Side-chain substitutions in a minibinder against lipoate-protein ligase

A protein surface that mixes exposed backbone, aromatic rings and charged side chains poses a problem of matching. A binder must replace the water around the backbone with hydrogen bonds, cover the rings with nonpolar atoms, and accommodate the charges, all from one fold. Here that surface belongs to a lipoate-protein ligase from Methanosarcinales, possibly a single domain of it, and the binder has 92 residues. Every structure and outcome below reflects how a prediction model sees the interface, and none comes from an experiment.

Target sequence: MSRRIGLYKSRGGLIRCEVTLDRDRIRDIILSGDFFLYPEDALIHVTDALYGLSIRSREALVRAIENVYAEYGIISPGCEPADFVSAIRDAIKEENEGVTGEWMSGV

Starting binder: GEKLIEIEEVFKKDELREGLEKMVEKFKEIKKKYKNVYFIGFVAKEFYDPEEGEIYYKFRLILDPNGKDPKISVEEFKERMKDFIEALLKKQ

Target residues are always identified as such, and all others belong to the binder. At the start, F42 and A44 on the binder's second strand form backbone hydrogen bonds with target F35, L37 and E40. The second helix lays F77, R80, M81 and F84 against target F36, while F84, L88 and K91 meet target Y38. Each variant is built from the best design so far, called the incumbent, and compared with it.

The first variant, A44Y/F77K/D83V, is predicted to be very harmful, and the starting design remains the incumbent. The variant cannot be placed reliably on the target, so its contacts are unknown. A tyrosine might crowd the strand pairing where A44 meets target Y38, and lysine puts a charge where F77 covered target F36. D83, on the helix, only grazed target P77.

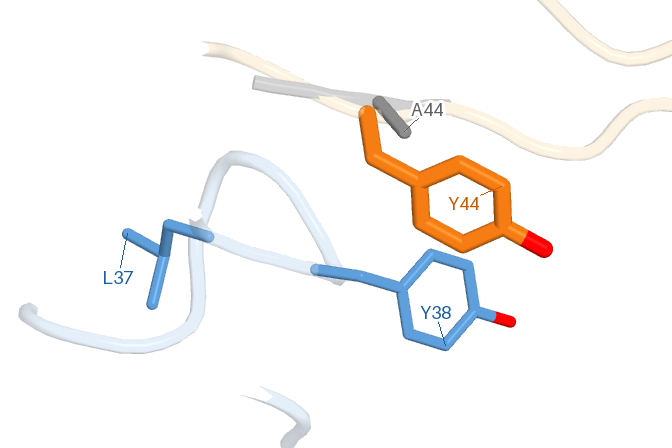
A44Y near target L37 and Y38, with the variant laid onto the earlier design's pose; in close-ups, old side chains are gray, new ones orange and target residues blue. Only one of the repeated predictions is pictured each time, with dashes for its possible hydrogen bonds; only those that persist from model to model count as bonds in the text.

With F39M, the modelled interaction gets much stronger, and this variant becomes the incumbent. In the loop before the second strand, phenylalanine touched target D34, F35 and F36, whereas methionine touches only target D34 and F36. R80 also loses its hydrogen bonds to the backbone of target G12 and D34. The contacts do not explain the gain, although a flexible chain may fit here more easily than a rigid ring.

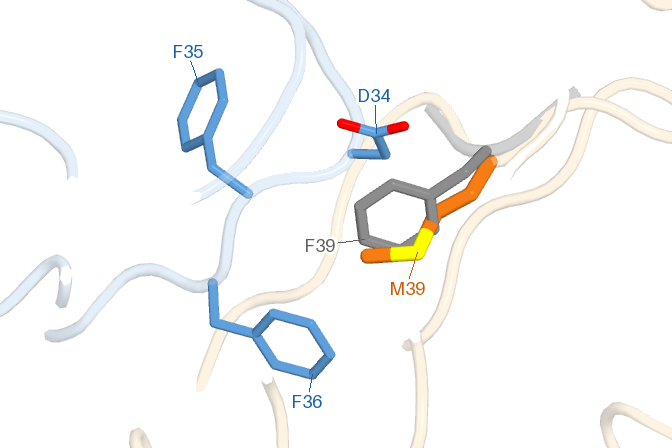
F39M beside target D34, F35 and F36, with the old binder laid onto the new pose.

V43R/D83L/A87Y is expected to hurt badly and is dropped. On the strand, R43 keeps valine's contacts with target L37 and E40 and adds a hydrogen bond to the backbone of target F35. On the helix, L83 and Y87 both press more closely on target P77. Added contact evidently need not help, perhaps because larger side chains disturb the fit.

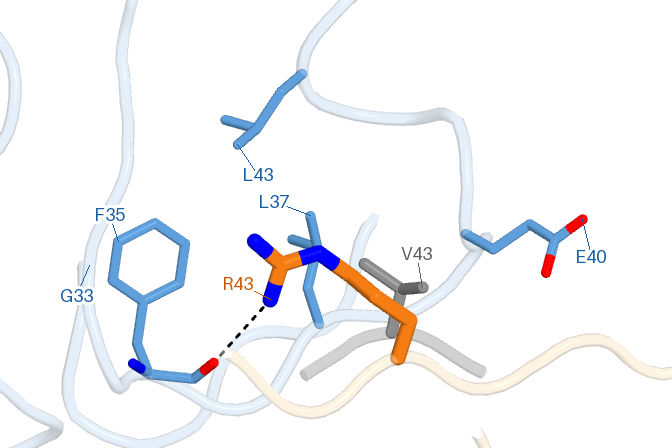
V43R among target G33, F35, L37, E40 and L43.

For M39H/R80L/M81F the predicted effect is strongly negative, so the incumbent stays. No dependable binding arrangement emerges. All three original residues lay against target F36, so the variant reshapes several sides of one patch. Leucine also cannot make the salt bridge that R80 has with target D34 in the incumbent.

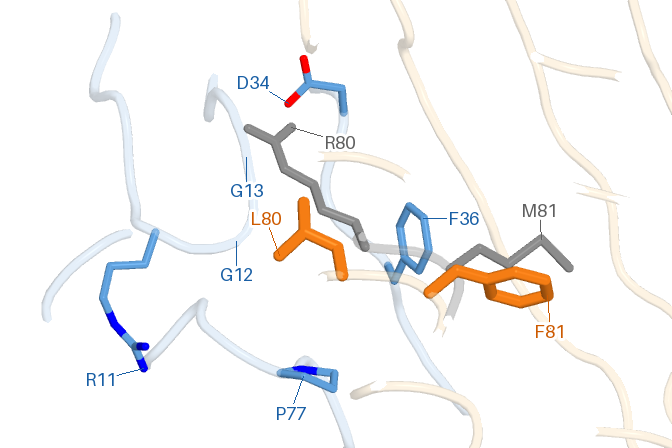
R80L and M81F near target R11, G12, G13, D34, F36 and P77.

I40G/F42M/K45E is predicted to be helpful, and all three substitutions are carried forward. G40 gives up the loop's backbone hydrogen bond to target G33. M42 still covers target F36 and pairs its backbone with target F35 as well as L37. E45 gains a hydrogen bond to the backbone of target E40, despite lying near the like charges of target E40 and D41. Better strand pairing may account for the gain, but no one substitution can be credited.

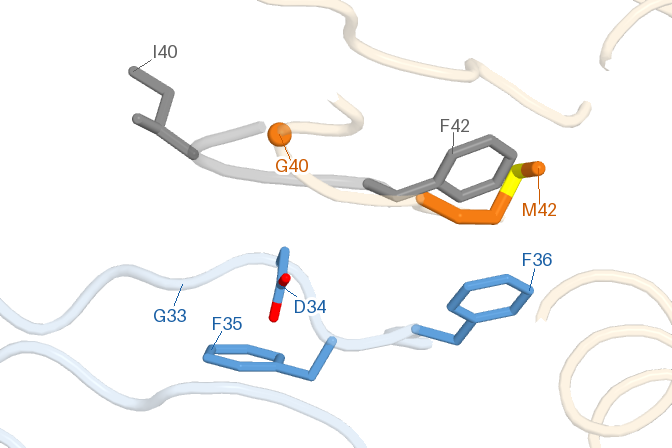
F42M and I40G beside target G33, D34, F35 and F36.

M42E/E45N makes the modelled interaction much weaker and is discarded. E42 loses the backbone bond to target F35 and sets a carboxylate against target F36, a poor chemical match for an aromatic face. N45 lacks the bond to target E40, and the salt bridge from K58 to that glutamate disappears too.

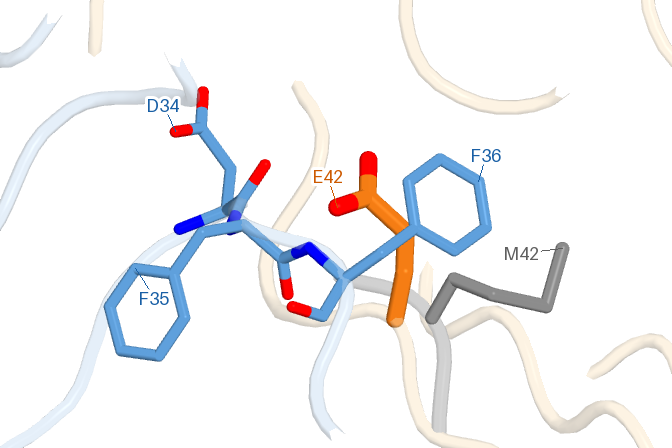
M42E near target D34, F35 and F36.

V43L/K58N is predicted to be harmless but no improvement, leaving the incumbent in place. Leucine retains contact with target E40 and reaches target L37. On the third strand, N58 loses lysine's salt bridge with target E40. Unless the effects cancel, that bridge contributes little, as is common for ion pairs exposed to water.

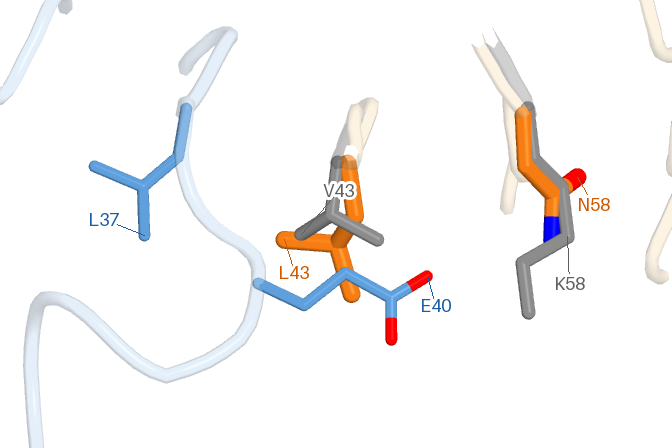
V43L and K58N beside target L37 and E40.

Next, L88F/K91R is expected to hurt severely and is set aside. L88 and K91, near the end of the helix, both rested against target Y38, with K91 also reaching target I75. The variant has no trustworthy placement. Although both substitutions preserve chemical character, their extra bulk may not fit around the tyrosine.

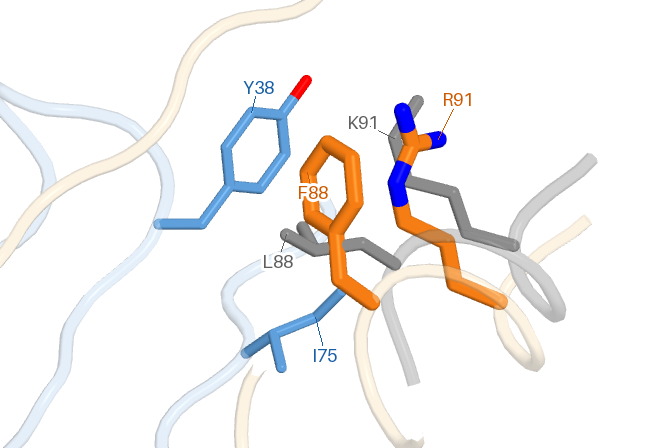
K91R and L88F near target Y38 and I75.

The predicted effect of D83W/A87I/K91W is heavily negative, and the incumbent is kept. W83 spreads over target R11, P77 and G78, and I87 sits against target I75 and P77, where the smaller originals made only light contact. W91 holds target Y38 but loses target I75. This helix face may have little room for added hydrophobic bulk.

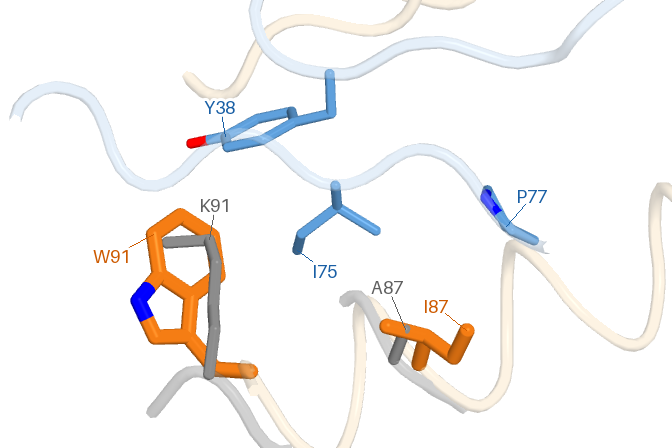
K91W and A87I against target Y38, I75 and P77.

With E2K/G41P, the modelled interaction gets stronger, giving a new incumbent. Position 2 stays away from the target before and after. G41 only brushed target G33, D34 and F35, while proline sits against target G33 and F35. Its ring may also steady the loop leading into the paired strand, although a contribution from E2K cannot be excluded.

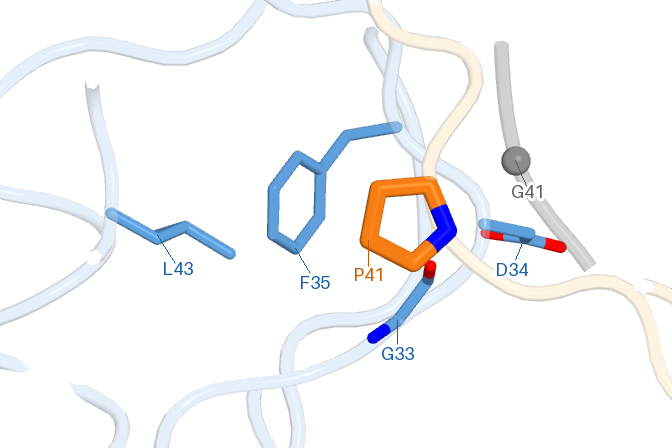
G41P among target G33, D34, F35 and L43.

E45R/E46R/R80L is predicted to be very harmful and is not kept. R45 trades a backbone hydrogen bond for a salt bridge with target E40, while K58 loses its own bridge. R46 still touches target Y38. L80 remains against target G12 and F36 but loses arginine's backbone hydrogen bonds to target G12 and D34 and its salt bridge with the latter. These losses may outweigh the new charge pair.

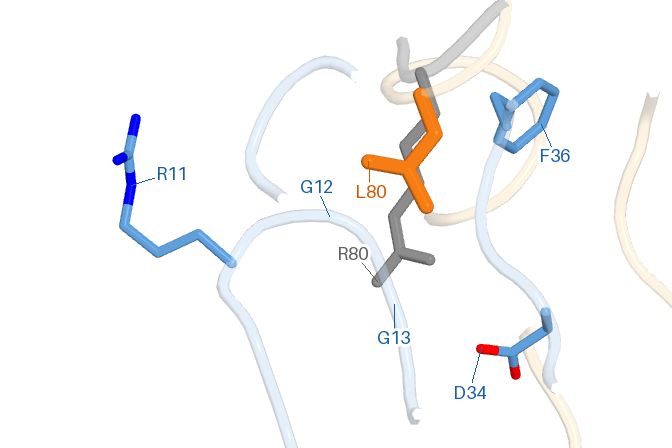
R80L near target R11, G12, G13, D34 and F36.

Under M42R/R80K/A87V the modelled interaction gets far weaker, so the incumbent stands. R42 preserves the strand pairing but brings a charge to target F36, and M39 loses contact with target D34 and F36. K80 keeps only its contact with target F36, which suggests that positive charge alone does not replace arginine's reach and hydrogen bonding. V87, like alanine, only skims target I75 and P77.

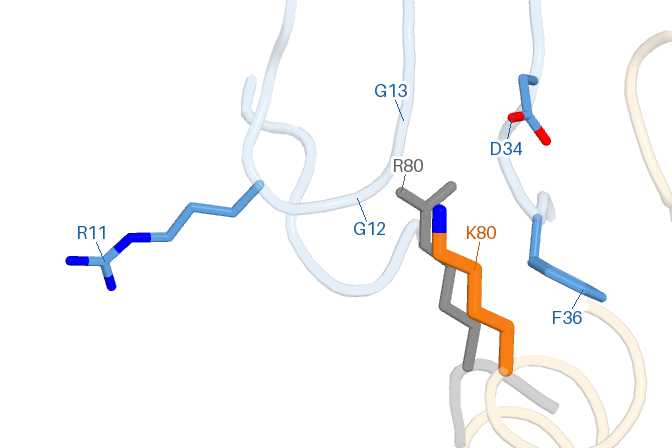
R80K near target R11, G12, G13, D34 and F36.

D69E/K71L/D83E is expected to help, and this variant takes over as incumbent. E69, in a loop, forms a salt bridge with target R16, and E83 forms one with target R11 while resting on target P77. Glutamate is one methylene longer than aspartate, plausibly enough to reach these arginines. L71 gives up a faint contact with target D34. Elsewhere, M39 gains a backbone hydrogen bond to target R16 but leaves target F36, and P41 leaves target G33.

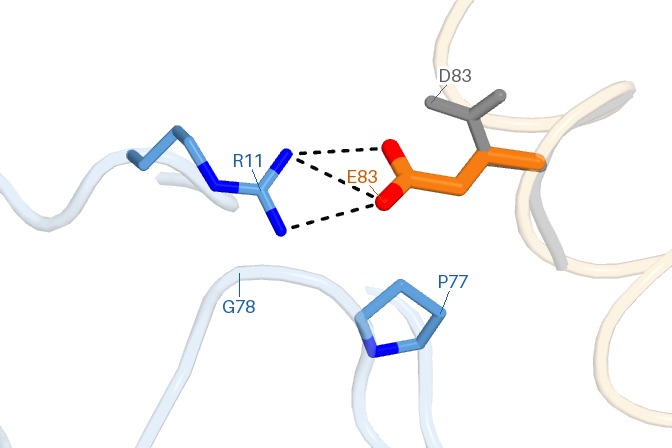
D83E beside target R11, P77 and G78.

P41W/V43N/E45T has a strongly negative predicted effect and is dropped. W41 still meets target F35, and N43 still meets target L37 and E40, but T45 lacks the backbone bond to target E40. A44 loses contact with target Y38, and M39 its bond to target R16. Removing proline's constraint or putting a polar amide beside a leucine could each unsettle the strand.

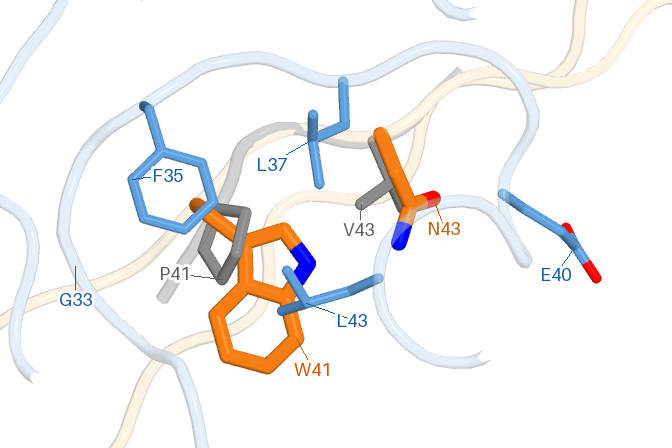
P41W and V43N among target G33, F35, L37, E40 and L43.

Y38S/E45H leaves the modelled interaction about unchanged, and the incumbent is retained. The binder's own Y38, in the loop before the strand, formed hydrogen bonds with target R16 and S32, and serine makes neither. H45 touches target E40 without the backbone bond, while M39 exchanges its bond to target R16 for contact with target F36. These hydrogen bonds therefore appear dispensable, at least in this combination.

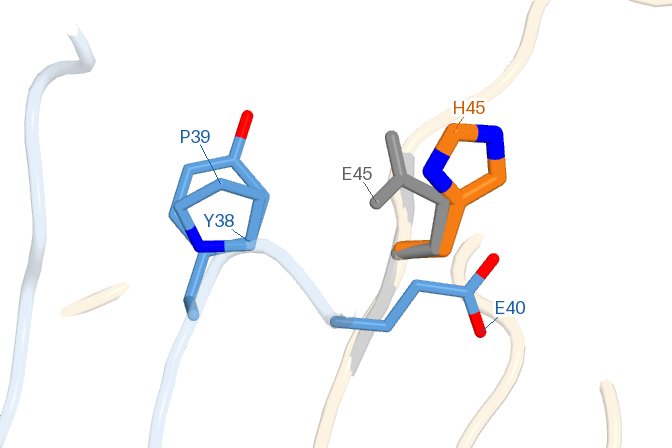
E45H near target Y38, P39 and E40.

Y38M/E46L/E83G is expected to hurt greatly and is discarded. M38 only grazes target R16, which also loses its links to M39 and E69. L46 keeps the strand's contact with target Y38. G83 loses target R11 and P77, and glycine tends to destabilize helices. Since serine was tolerated at position 38, the loss of both salt bridges or a looser helix is a likelier cause than the missing tyrosine.

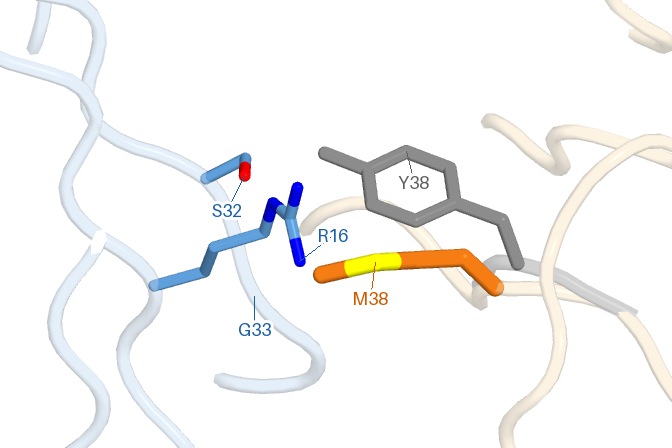
Y38M beside target R16, S32 and G33.

The modelled interaction gets much weaker with A44Q/Y57I/F84M, which is not carried forward. Q44 keeps its backbone bonds, and I57 loses only a slight touch on target Y38 from the third strand. M84 meets the same target residues as phenylalanine: F36, L37, Y38, I75 and P77. Farther away, M39 and E69 disengage from target R16. Local contacts explain little, though methionine may fill this broad patch less well than a ring.

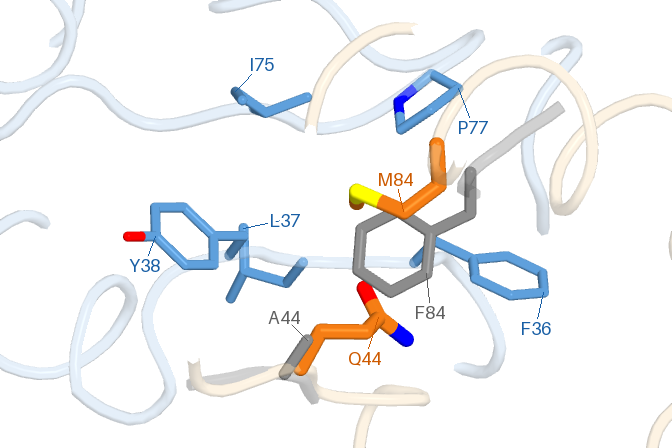
F84M and A44Q among target F36, L37, Y38, I75 and P77.

Y38H/E46L/K58Y is predicted to be harmful, and the incumbent holds. H38 makes only glancing contact with target R16 and S32, L46 stays against target Y38, and Y58 loses the salt bridge with target E40. Similar losses at positions 38 and 58 were tolerated earlier, which casts some suspicion on E46L, though it is never tested alone.

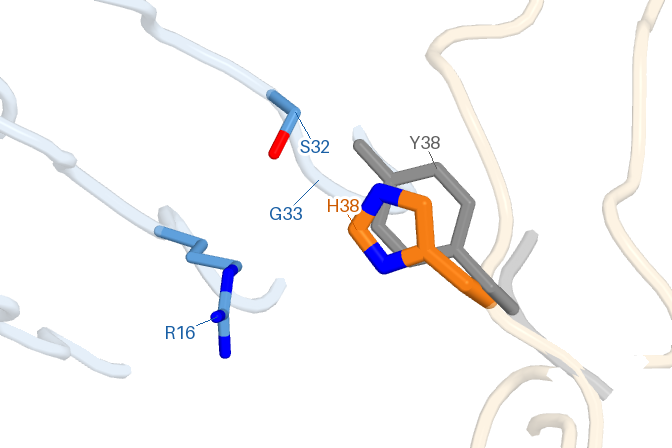
Y38H beside target R16, S32 and G33.

For Y38F/I72V/R80M, the predicted effect is sharply negative, and the variant is set aside. F38 lies against target R16, S32 and G33 but has no hydroxyl for hydrogen bonding. V72, in a loop, makes closer contact with target D34. M80 keeps target F36 but loses target G12, and A44 loses target Y38. Arginine makes no steady polar bond in this incumbent, so any advantage it has may also involve shape.

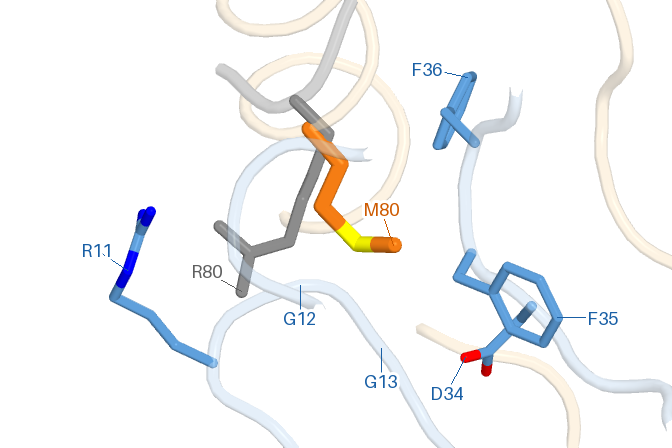
R80M near target R11, G12, G13, D34, F35 and F36.

The best design overall carries E2K/F39M/I40G/G41P/F42M/K45E/D69E/K71L/D83E. Its modelled interaction is much stronger than that of the start, and its interface is predicted with confidence.

Final binder: GKKLIEIEEVFKKDELREGLEKMVEKFKEIKKKYKNVYMGPMVAEEFYDPEEGEIYYKFRLILDPNGKEPLISVEEFKERMKEFIEALLKKQ

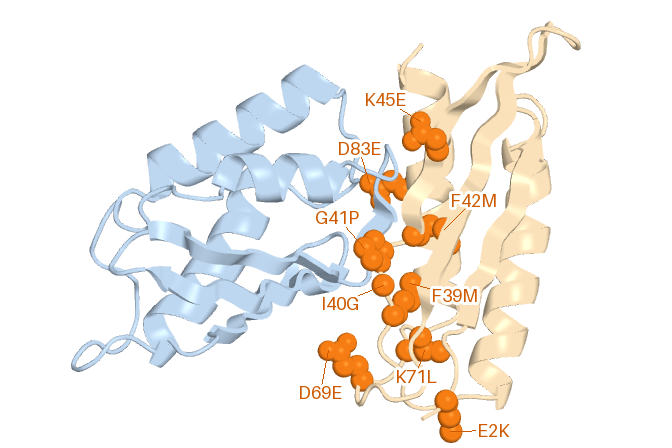
The whole final complex, with the target pale blue, the binder pale orange and side chains that differ from the start as orange spheres.

The predictions favor a binder that pairs a strand with the target's exposed backbone at F35, L37 and E40 and covers its aromatic residues F36 and Y38. The strand does best with methionine at 42, a modest nonpolar residue at 43 and alanine at 44, approached through a loop with M39, G40 and P41. On the helix, F77, M81, F84, L88 and K91 cover the hydrophobic patch, and every variant that replaces R80 fares much worse. At the rim, glutamates at 69 and 83 complement target R16 and R11, while the polar bonds from positions 38, 45 and 58 seem more negotiable.

The predictions disfavor charges at 42 and 77 against target F36, larger side chains at 44, 87, 88 and 91, and nonpolar residues or glycine at 83. Only F39M is tested alone, so the other preferences are inferences from combined substitutions.